Engineer: The target is a WYL domain-containing protein from a Clostridiales bacterium: MWRIALETGRRLTIIYNRNGSITQRRIKVIGVDDHHILAYCYLRNRIRTFRKDNVLAVTYSETKSA

The starting antibody Fv is: VH: EVQLQQSGAELVRPGASVKLSCTTSGFKFKYYSIHWVKQRPEQGLEWIGRLALATLDTKYDPKFQGKATITVDTSSNTAYLHLSSLTSEDTAVYYCDGVDELKGTSYWGPGTSVTVSS VL: DIVMTQSPSSLTVTTGEKVTMTCKSSQSLYDEYSDLNLLTWYQQKPGQSPKLLIYWADRLHSGVPDRFTGSGSGTDFTLSISGVQAEDLAVYYCQNTDDESVTFGAGTKLELK

Here is the predicted structure of the unmutated complex.
């Protein structure tokens, strides 16, 4: 799923475990390696690296419906 | 290996604008960003902002909001820093820094000297 | 904004000595999402552009001599040079590379006797 999102530019929604803190993030994948995902967060206008091992769930994001 | 070339020195008058260029030998991967850094004579480094190549989104240090604008022409592999309403405080060397956001490494251009004088 | 404080502002040493300099951040640079410390060290020799030395606090960049060592985590970081060489004359900068608040330290100037 990560490679396809990178190639297509589709936004993803992930559920992420950060030391027991469960967070949801809407991201655009901009880089992938064996252990990490480099992604852009549009809501916060920032680049962030996520560990693949800490991703609990991933799905394609819906376009904003408001 | 990313290599960056920067445009030549600029001598400009107060109140003018200047557009600096930074050409890379190739943006190999979309996860690169172009950062711009200011260094006044015999002073430290100041981060101006960056443009993320994957999204074309920009981010600026609040101190440079309204002063600096970062753009890119992907067809020519050239990033630009536009500086407006120049004053003597803008006299500095301006570096472009090609950042591999996935690996955390960076590659600096040679810098462009801008002198603002009457 | 995260303030980066480097000390000392300058050092004078002889070749072959060990040098240690510090970089402190006003907030932790440990990123819980990546488990990385988002701190970079640069070397700027007189009349030259900065060059990458160390990224993610302790990762030595390719081509940098192994006499350079980065360490630390959270708010306290150290750059060490074992056996200083004449070519190490430079100003050394740390940088917070968290995209939320990218900032440089003021630098540590290394001089040789």
């Amino acid at each position: 799923m990560w490679r396809i999102a990178l190639e297509t530019g589709r936004r993803l929604t992930i559920i992420y475990n950060r030391n027991g803190s469960i967070t949801q993030r809407r991201i655009k994948v901009i880089g992938v390696d064996d252990h990490h995902i480099l992604a852009y967060c549009y809501l916060r206008n920032r680049i962030r690296t996520f560990r693949k091992d800490n991703v609990l769930a991933v799905t394609y994001s819906e376009t904003k419906s408001a | 290996e990313v290599q960056l070339q920067q445009s030549g020195a600029e001598l400009v008058r107060p109140g003018a604008s200047v557009k600096l260029s930074c050409t890379t030998s190739g943006f190999k991967f979309k996860y690169y960003s172009i950062h711009w850094v200011k260094q006044r004579p015999e002073q430290g480094l100041e981060w101006i902002g960056r443009l993320a190549l994957a999204t074309l989104d920009t981010k600026y240090d609040p101190k440079f909001q309204g002063k600096a604008t970062i753009t890119v022409d992907t067809s020519s592999n050239t990033a630009y820093l536009h500086l407006s309403s120049l004053t003597s405080e803008d006299t500095a060397v301006y570096y472009c820094d090609g950042v591999d956001e996935l690996k955390g490494t960076s590659y600096w251009g040679p810098g462009t000297s801008v002198t603002v004088s009457s | 904004d995260i303030v980066m404080t480097q000390s000392p502002s300058s050092l004078t040493v002889t070749t072959g000595e060990k040098v240690t300099m510090t970089c402190k951040s006003s907030q932790s640079l440990y990123d819980e999402y990546s488990d990385l410390n988002l701190l970079t060290w640069y070397q700027q020799k007189p009349g030259q552009s900065p060059k990458l030395l160390i990224y993610w606090a302790d990762r030595l960049h390719s081509g940098v001599p192994d006499r350079f060592t980065g360490s630390g985590s959270g708010t306290d970081f150290t750059l060490s040079i074992s056996g200083v060489q004449a070519e190490d004359l430079a100003v050394y900068y740390c940088q917070n590379t968290d995209d939320e608040s990218v900032t440089f330290g003021a630098g540590t100037k290394l001089e040789l006797k």

Analyst: All structures and binding outcomes discussed here are computed predictions, not measurements.

Engineer: Numbering each chain sequentially, what does light-chain E32D do?

Analyst: It is computed to be unfavorable. The glutamate rests against target R18, but the mutant has no reliably placed pose, so its contacts cannot explain why. The starting design remains the reference.

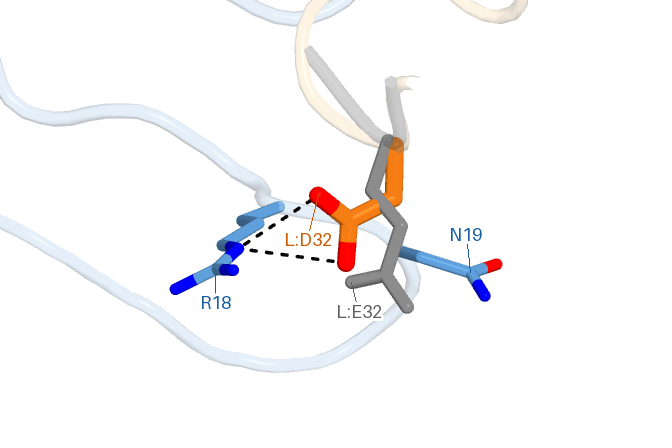
Light-chain E32D beside target R18 and N19, with the old side chain gray, the new one orange and target residues blue. Only one of the repeated predictions is pictured each time, with dashes for its possible hydrogen bonds; some don't hold up in repeat predictions, and the text doesn't count them.

Engineer: What about heavy-chain R50L?

Analyst: The modelled interface deteriorates. This CDR-H2 arginine only grazes target Y40, N45, R46 and I47, yet leucine leaves the binding pose uncertain. The arginine may help support the surrounding loops.

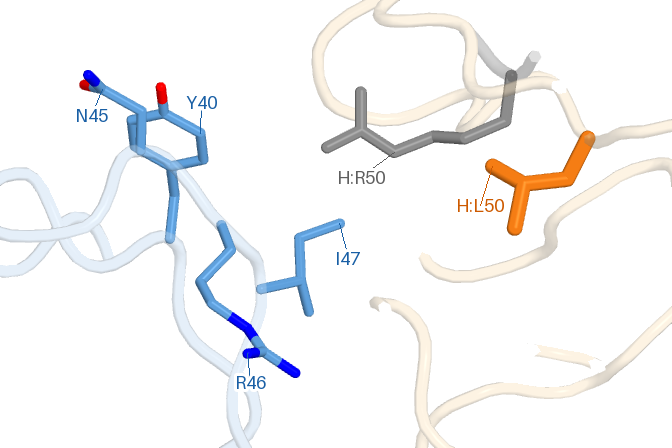
Heavy-chain R50L with target Y40, N45, R46 and I47.

Engineer: And light-chain D31T?

Analyst: That is computed to be unfavorable. The aspartate in CDR-L1 forms a salt bridge with target R48, which neutral threonine cannot make. This is a plausible cause, though the mutant gives no dependable pose to inspect.

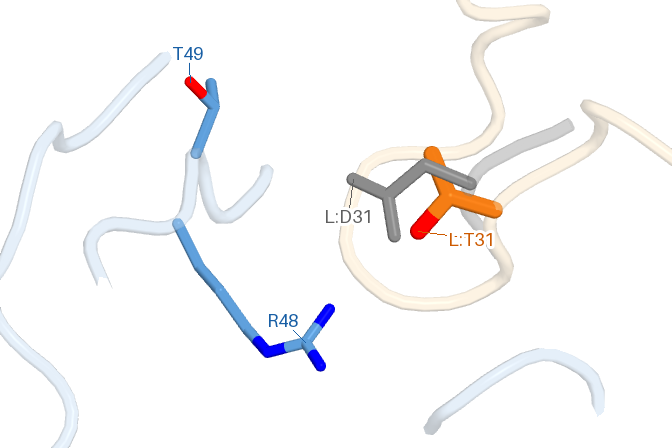
Light-chain D31T with target R48 and T49.

Engineer: How does heavy-chain Y31E fare?

Analyst: The modelled interface improves, and this mutant becomes the reference. The CDR-H1 tyrosine lies against target G31, whereas glutamate only brushes I30, G31 and L38. Elsewhere, heavy-chain L102 gains packing with target V32 and H36, and light-chain D35 gains a hydrogen bond to target N54. Heavy-chain D57 loses its packing with target Y40, and light-chain D99 its bond to the target I47 backbone. Removing the bulky ring may let the antibody settle differently.

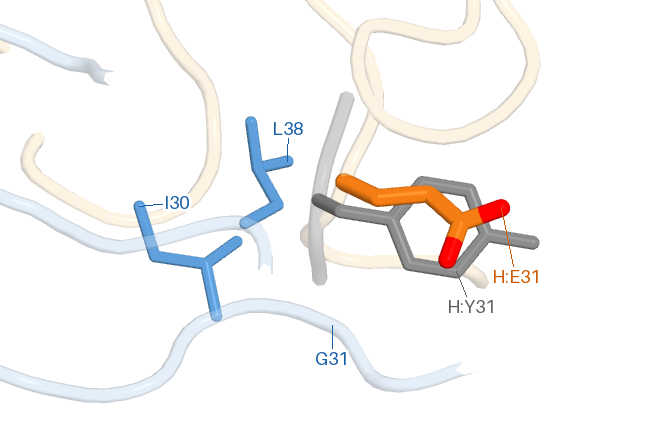
Heavy-chain Y31E with target I30, G31 and L38.

Engineer: What happens with light-chain D35Q?

Analyst: It is computed to be favorable and joins the reference. Aspartate has a salt bridge to target R51 and a hydrogen bond to N54. Glutamine gives up both, but still lies against R51 and hydrogen-bonds to it, so its longer reach may suit this spot. The heavy chain also gains contacts with target Y40, N45 and I47, while heavy-chain L102 leaves target H36 and light-chain Y33 loses a backbone bond to target R51.

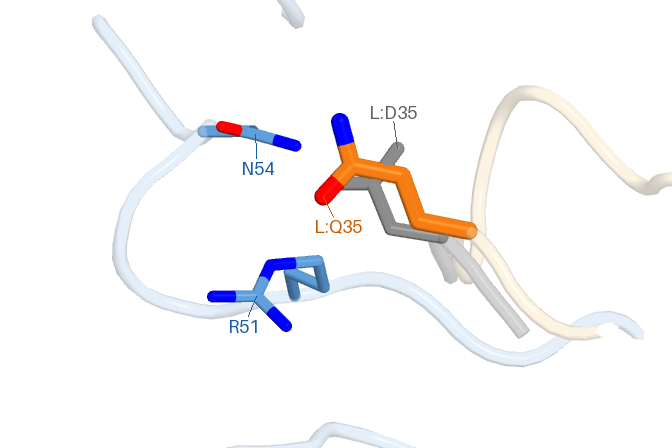
Light-chain D35Q with target R51 and N54.

Engineer: And light-chain Y33F?

Analyst: The modelled interface deteriorates. Both rings nestle among target Y16, R18, R25, R48 and F50, and the backbone bond to Y16 persists. Phenylalanine loses the hydrogen bond to R25, however, and heavy-chain K59 loses its bond to the target N45 backbone. A smaller, wholly nonpolar ring may offer this site too little.

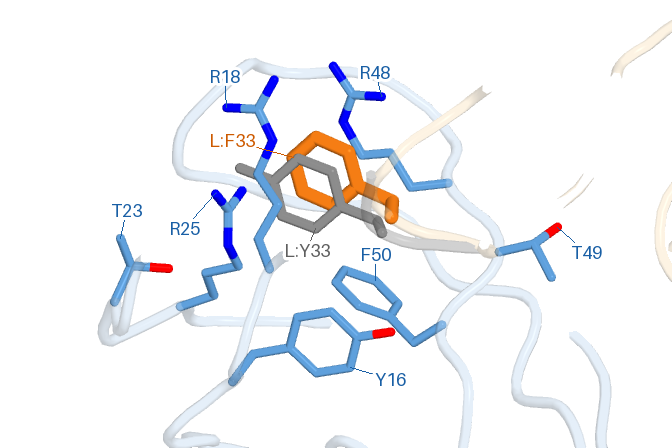
Light-chain Y33F among target Y16, R18, R25, R48 and F50.

Engineer: What does light-chain E32D do in the current reference?

Analyst: The computed outcome is essentially unchanged, so glutamate stays. Either acid contacts target R18 and N19 and forms a salt bridge with R18, although light-chain S34 loses a backbone bond to target T49. The same mutation is unfavorable in the starting design, so its effect appears to depend on the surrounding sequence.

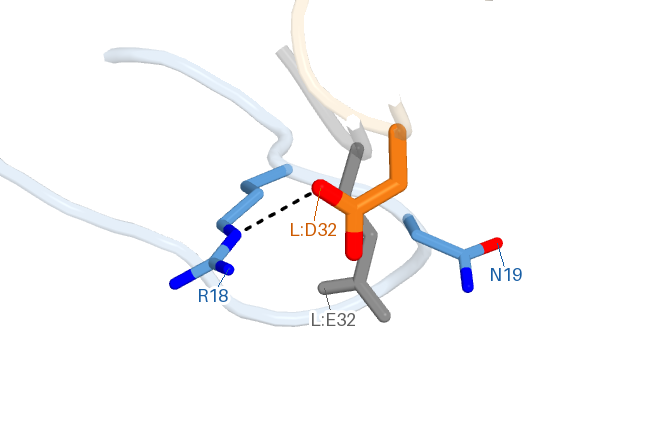
Light-chain E32D with target R18 and N19.

Engineer: How about heavy-chain E101V?

Analyst: It is computed to be neutral and is not kept. In CDR-H3, glutamate lies against target L38 and I47, while valine reaches only L38. Gains elsewhere at target H36 and R51 may offset losses at Y40, N45 and the R48 salt bridge.

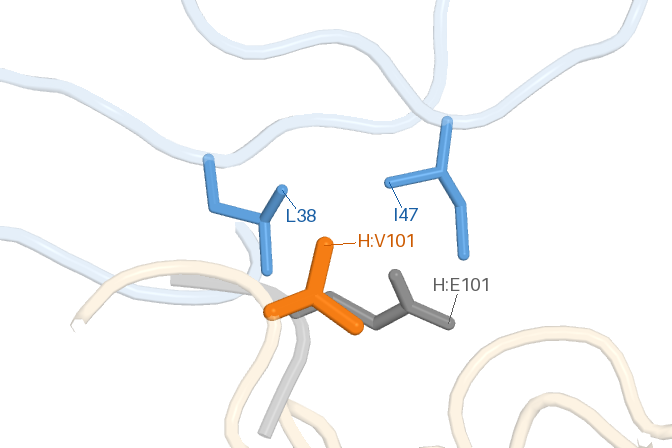
Heavy-chain E101V with target L38 and I47.

Engineer: And heavy-chain R50G?

Analyst: This mutation is computed to be unfavorable. Arginine skims target R46 and I47, and glycine makes no lasting contact. Heavy-chain D57, K59 and E101 lose contacts with target Y40, N45 and I47, despite gains elsewhere at H36 and R46. Together with the leucine result, this suggests that the arginine holds its neighbors in place.

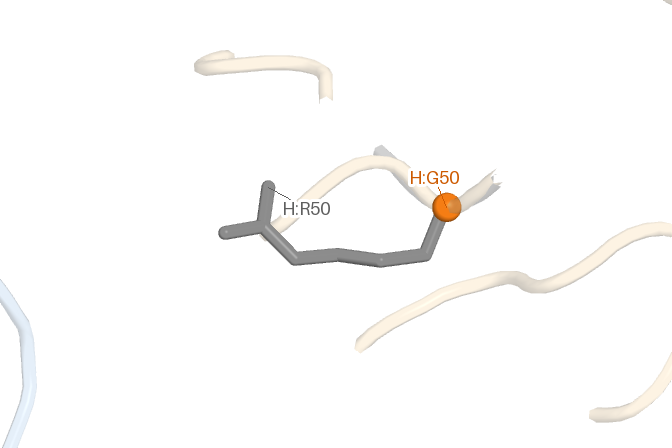
Heavy-chain R50G, with the old binder laid onto the new pose and no target residue near enough to draw.

Engineer: What does light-chain D31E give?

Analyst: The modelled interface deteriorates. Both acids form the salt bridge with target R48, so the contacts do not explain the difference. Since threonine is also unfavorable, the position may need both negative charge and a short side chain.

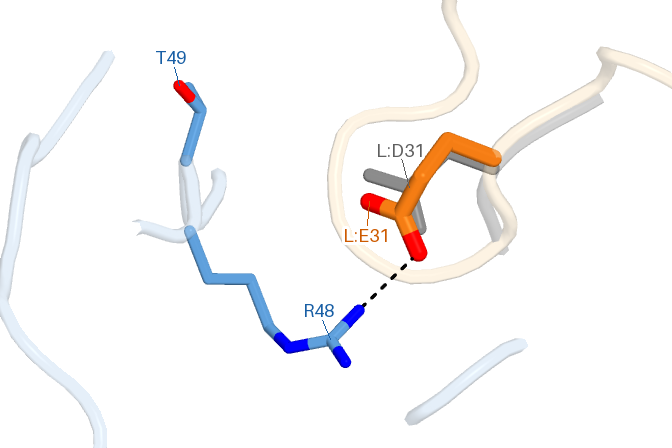
Light-chain D31E with target R48 and T49.

Engineer: And heavy-chain K30A?

Analyst: The modelled interface holds steady, and the reference keeps lysine. Either residue makes only glancing contact with target I30, so this CDR-H1 side chain seems to contribute little.

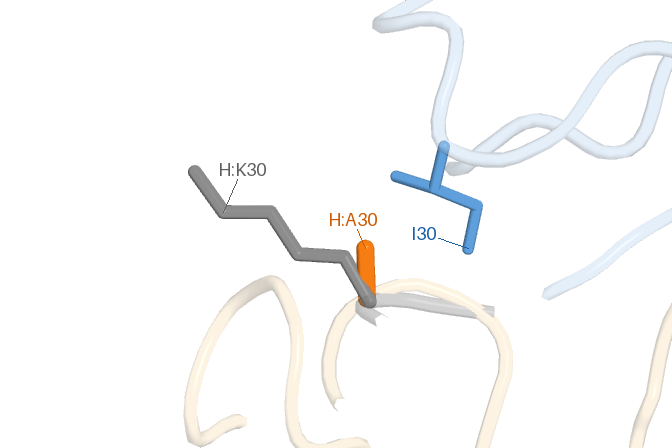
Heavy-chain K30A with target I30.

Engineer: How does light-chain Q35E compare?

Analyst: It is computed to be about equivalent, so glutamine stays. Glutamate remains against target R51, replaces the hydrogen bond with a salt bridge and adds a bond to N54. Those are the contacts aspartate makes too, which suggests that glutamine's advantage over aspartate comes from length more than charge.

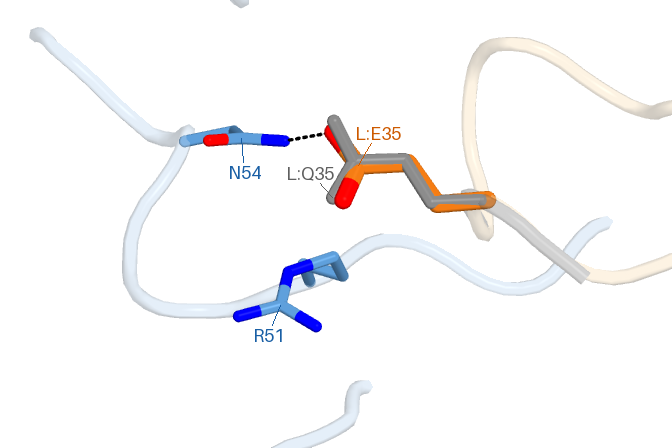
Light-chain Q35E with target R51 and N54.

Engineer: What about light-chain Y33W?

Analyst: The modelled interface is no better or worse, and tyrosine is retained. Tryptophan keeps the same packing partners and adds target T23, but lacks the hydrogen bond to R25. Heavy-chain contacts with target Y40, N45 and I47 also drop away. The R25 bond thus seems dispensable when a larger ring supplies more surface.

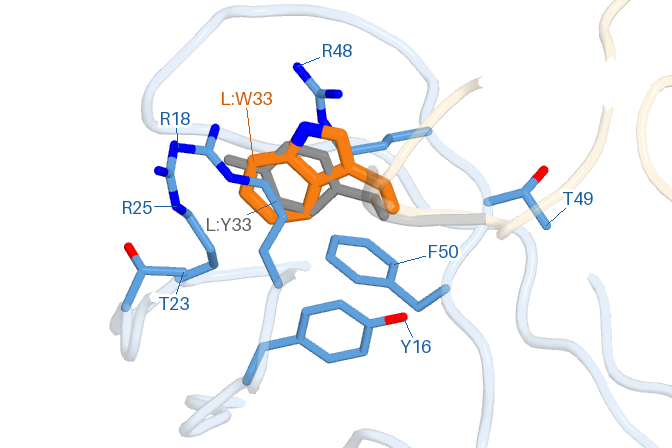
Light-chain Y33W among target Y16, R18, T23, R25, R48 and F50.

Engineer: And heavy-chain L102F?

Analyst: It is computed to be unfavorable. This CDR-H3 leucine covers target G31, V32, D33 and L38. Phenylalanine adds H36 and I37, but light-chain Y33 loses its packing with target R25. The ring may fit this patch less well despite touching more of it.

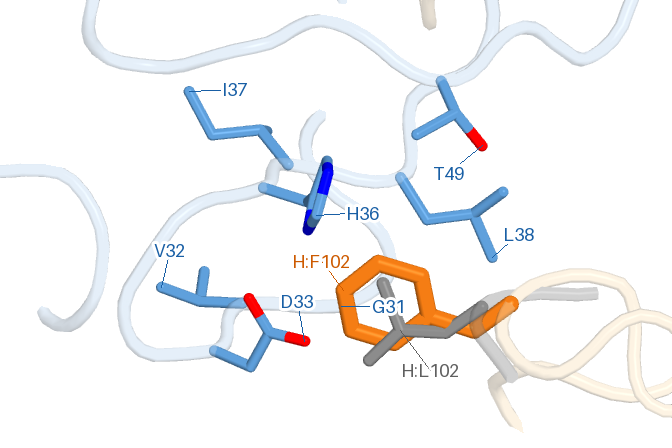
Heavy-chain L102F with target G31, V32, D33, H36, I37 and L38.

Engineer: What happens with light-chain Y33R?

Analyst: The modelled interface deteriorates sharply, and no trustworthy pose emerges. Tyrosine sits against target Y16 and F50, amid R18, R25 and R48. Arginine probably sacrifices that aromatic packing while bringing a positive charge into an already positive site.

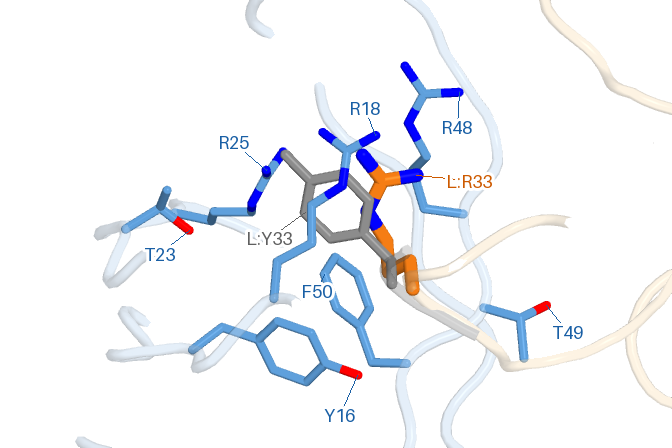
Light-chain Y33R among target Y16, R18, R25, R48 and F50.

Engineer: And heavy-chain E31Q?

Analyst: The change is computed to be neutral, so glutamate stays. Glutamine brushes target I30 and L38 and loses only a faint touch on G31. The earlier gain here therefore seems to come from replacing tyrosine, with little role for the negative charge.

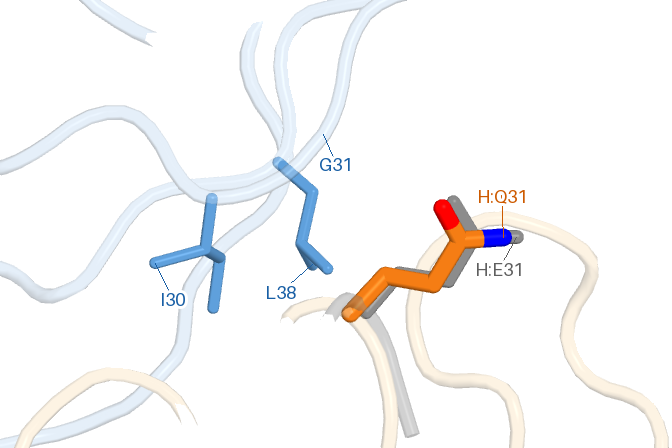
Heavy-chain E31Q with target I30, G31 and L38.

Engineer: How does heavy-chain L102I fare?

Analyst: Isoleucine is computed to be unfavorable. It keeps leucine's partners and adds target H36, and light-chain Y33 regains its backbone bond with target R51. These contacts do not account for the result, but alongside phenylalanine it suggests a preference for leucine's shape.

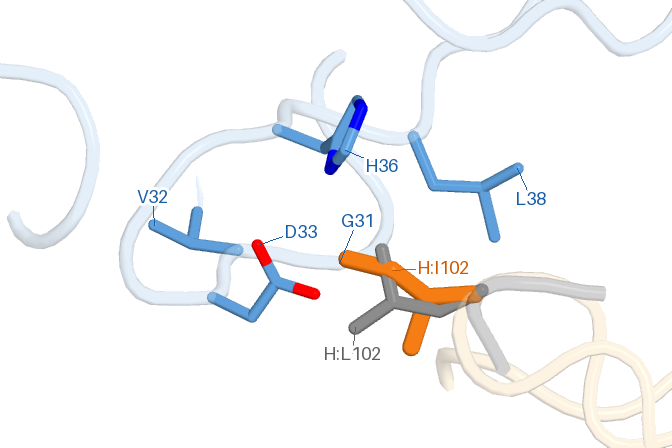
Heavy-chain L102I with target G31, V32, D33, H36 and L38.

Engineer: What about light-chain L36Y?

Analyst: The modelled interface improves greatly, making this mutant the reference. The CDR-L1 leucine has no stable contact with the target, whereas tyrosine lies against target H36 and hydrogen-bonds to it. Light-chain S34 gains a backbone hydrogen bond to target R51, while light-chain Y33 loses packing with target R25. The longer, hydroxyl-tipped side chain probably spans a gap that leucine cannot.

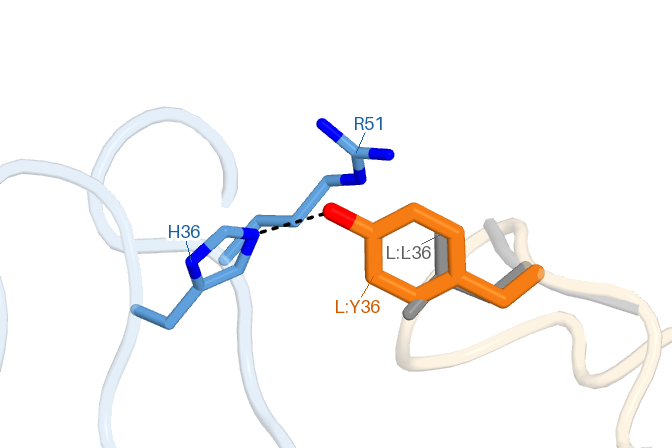
Light-chain L36Y with target H36 and R51.

Engineer: Which design is best overall?

Analyst: The one carrying heavy-chain Y31E and light-chain D35Q+L36Y. It is computed to be far more favorable than the start, with moderate confidence in its predicted interface. Its sequence is: VH: EVQLQQSGAELVRPGASVKLSCTTSGFKFKEYSIHWVKQRPEQGLEWIGRLALATLDTKYDPKFQGKATITVDTSSNTAYLHLSSLTSEDTAVYYCDGVDELKGTSYWGPGTSVTVSS VL: DIVMTQSPSSLTVTTGEKVTMTCKSSQSLYDEYSQYNLLTWYQQKPGQSPKLLIYWADRLHSGVPDRFTGSGSGTDFTLSISGVQAEDLAVYYCQNTDDESVTFGAGTKLELK

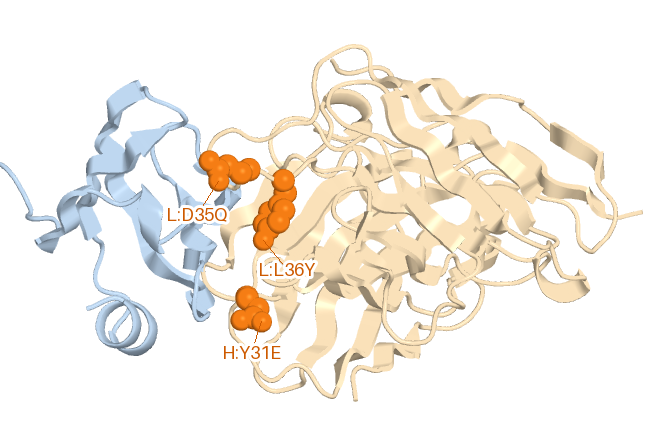
The whole final complex, with the target pale blue, the binder pale orange and side chains that differ from the start as orange spheres.

Engineer: What does this target want from a binder?

Analyst: The predictions favor an interface led by CDR-L1. Light-chain position 33 needs a large aromatic, tyrosine or tryptophan, among target Y16, F50 and the nearby arginines. Tyrosine at light-chain 36 reaches target H36, and glutamine or glutamate at light-chain 35 suits target R51. Acids meet the other arginines: light-chain D31 pairs with target R48, light-chain E32 with target R18, and light-chain D98 and E100, neither of them varied here, with the target's R44 and R46 patch.

On the heavy chain, the predictions favor leucine at 102 against target G31, V32, D33 and L38, arginine at 50, and glutamate or glutamine in place of tyrosine at 31. They disfavor phenylalanine and especially arginine at light-chain 33, threonine or glutamate at light-chain 31, leucine or glycine at heavy-chain 50, and phenylalanine or isoleucine at heavy-chain 102, even though those last two touch more of the target.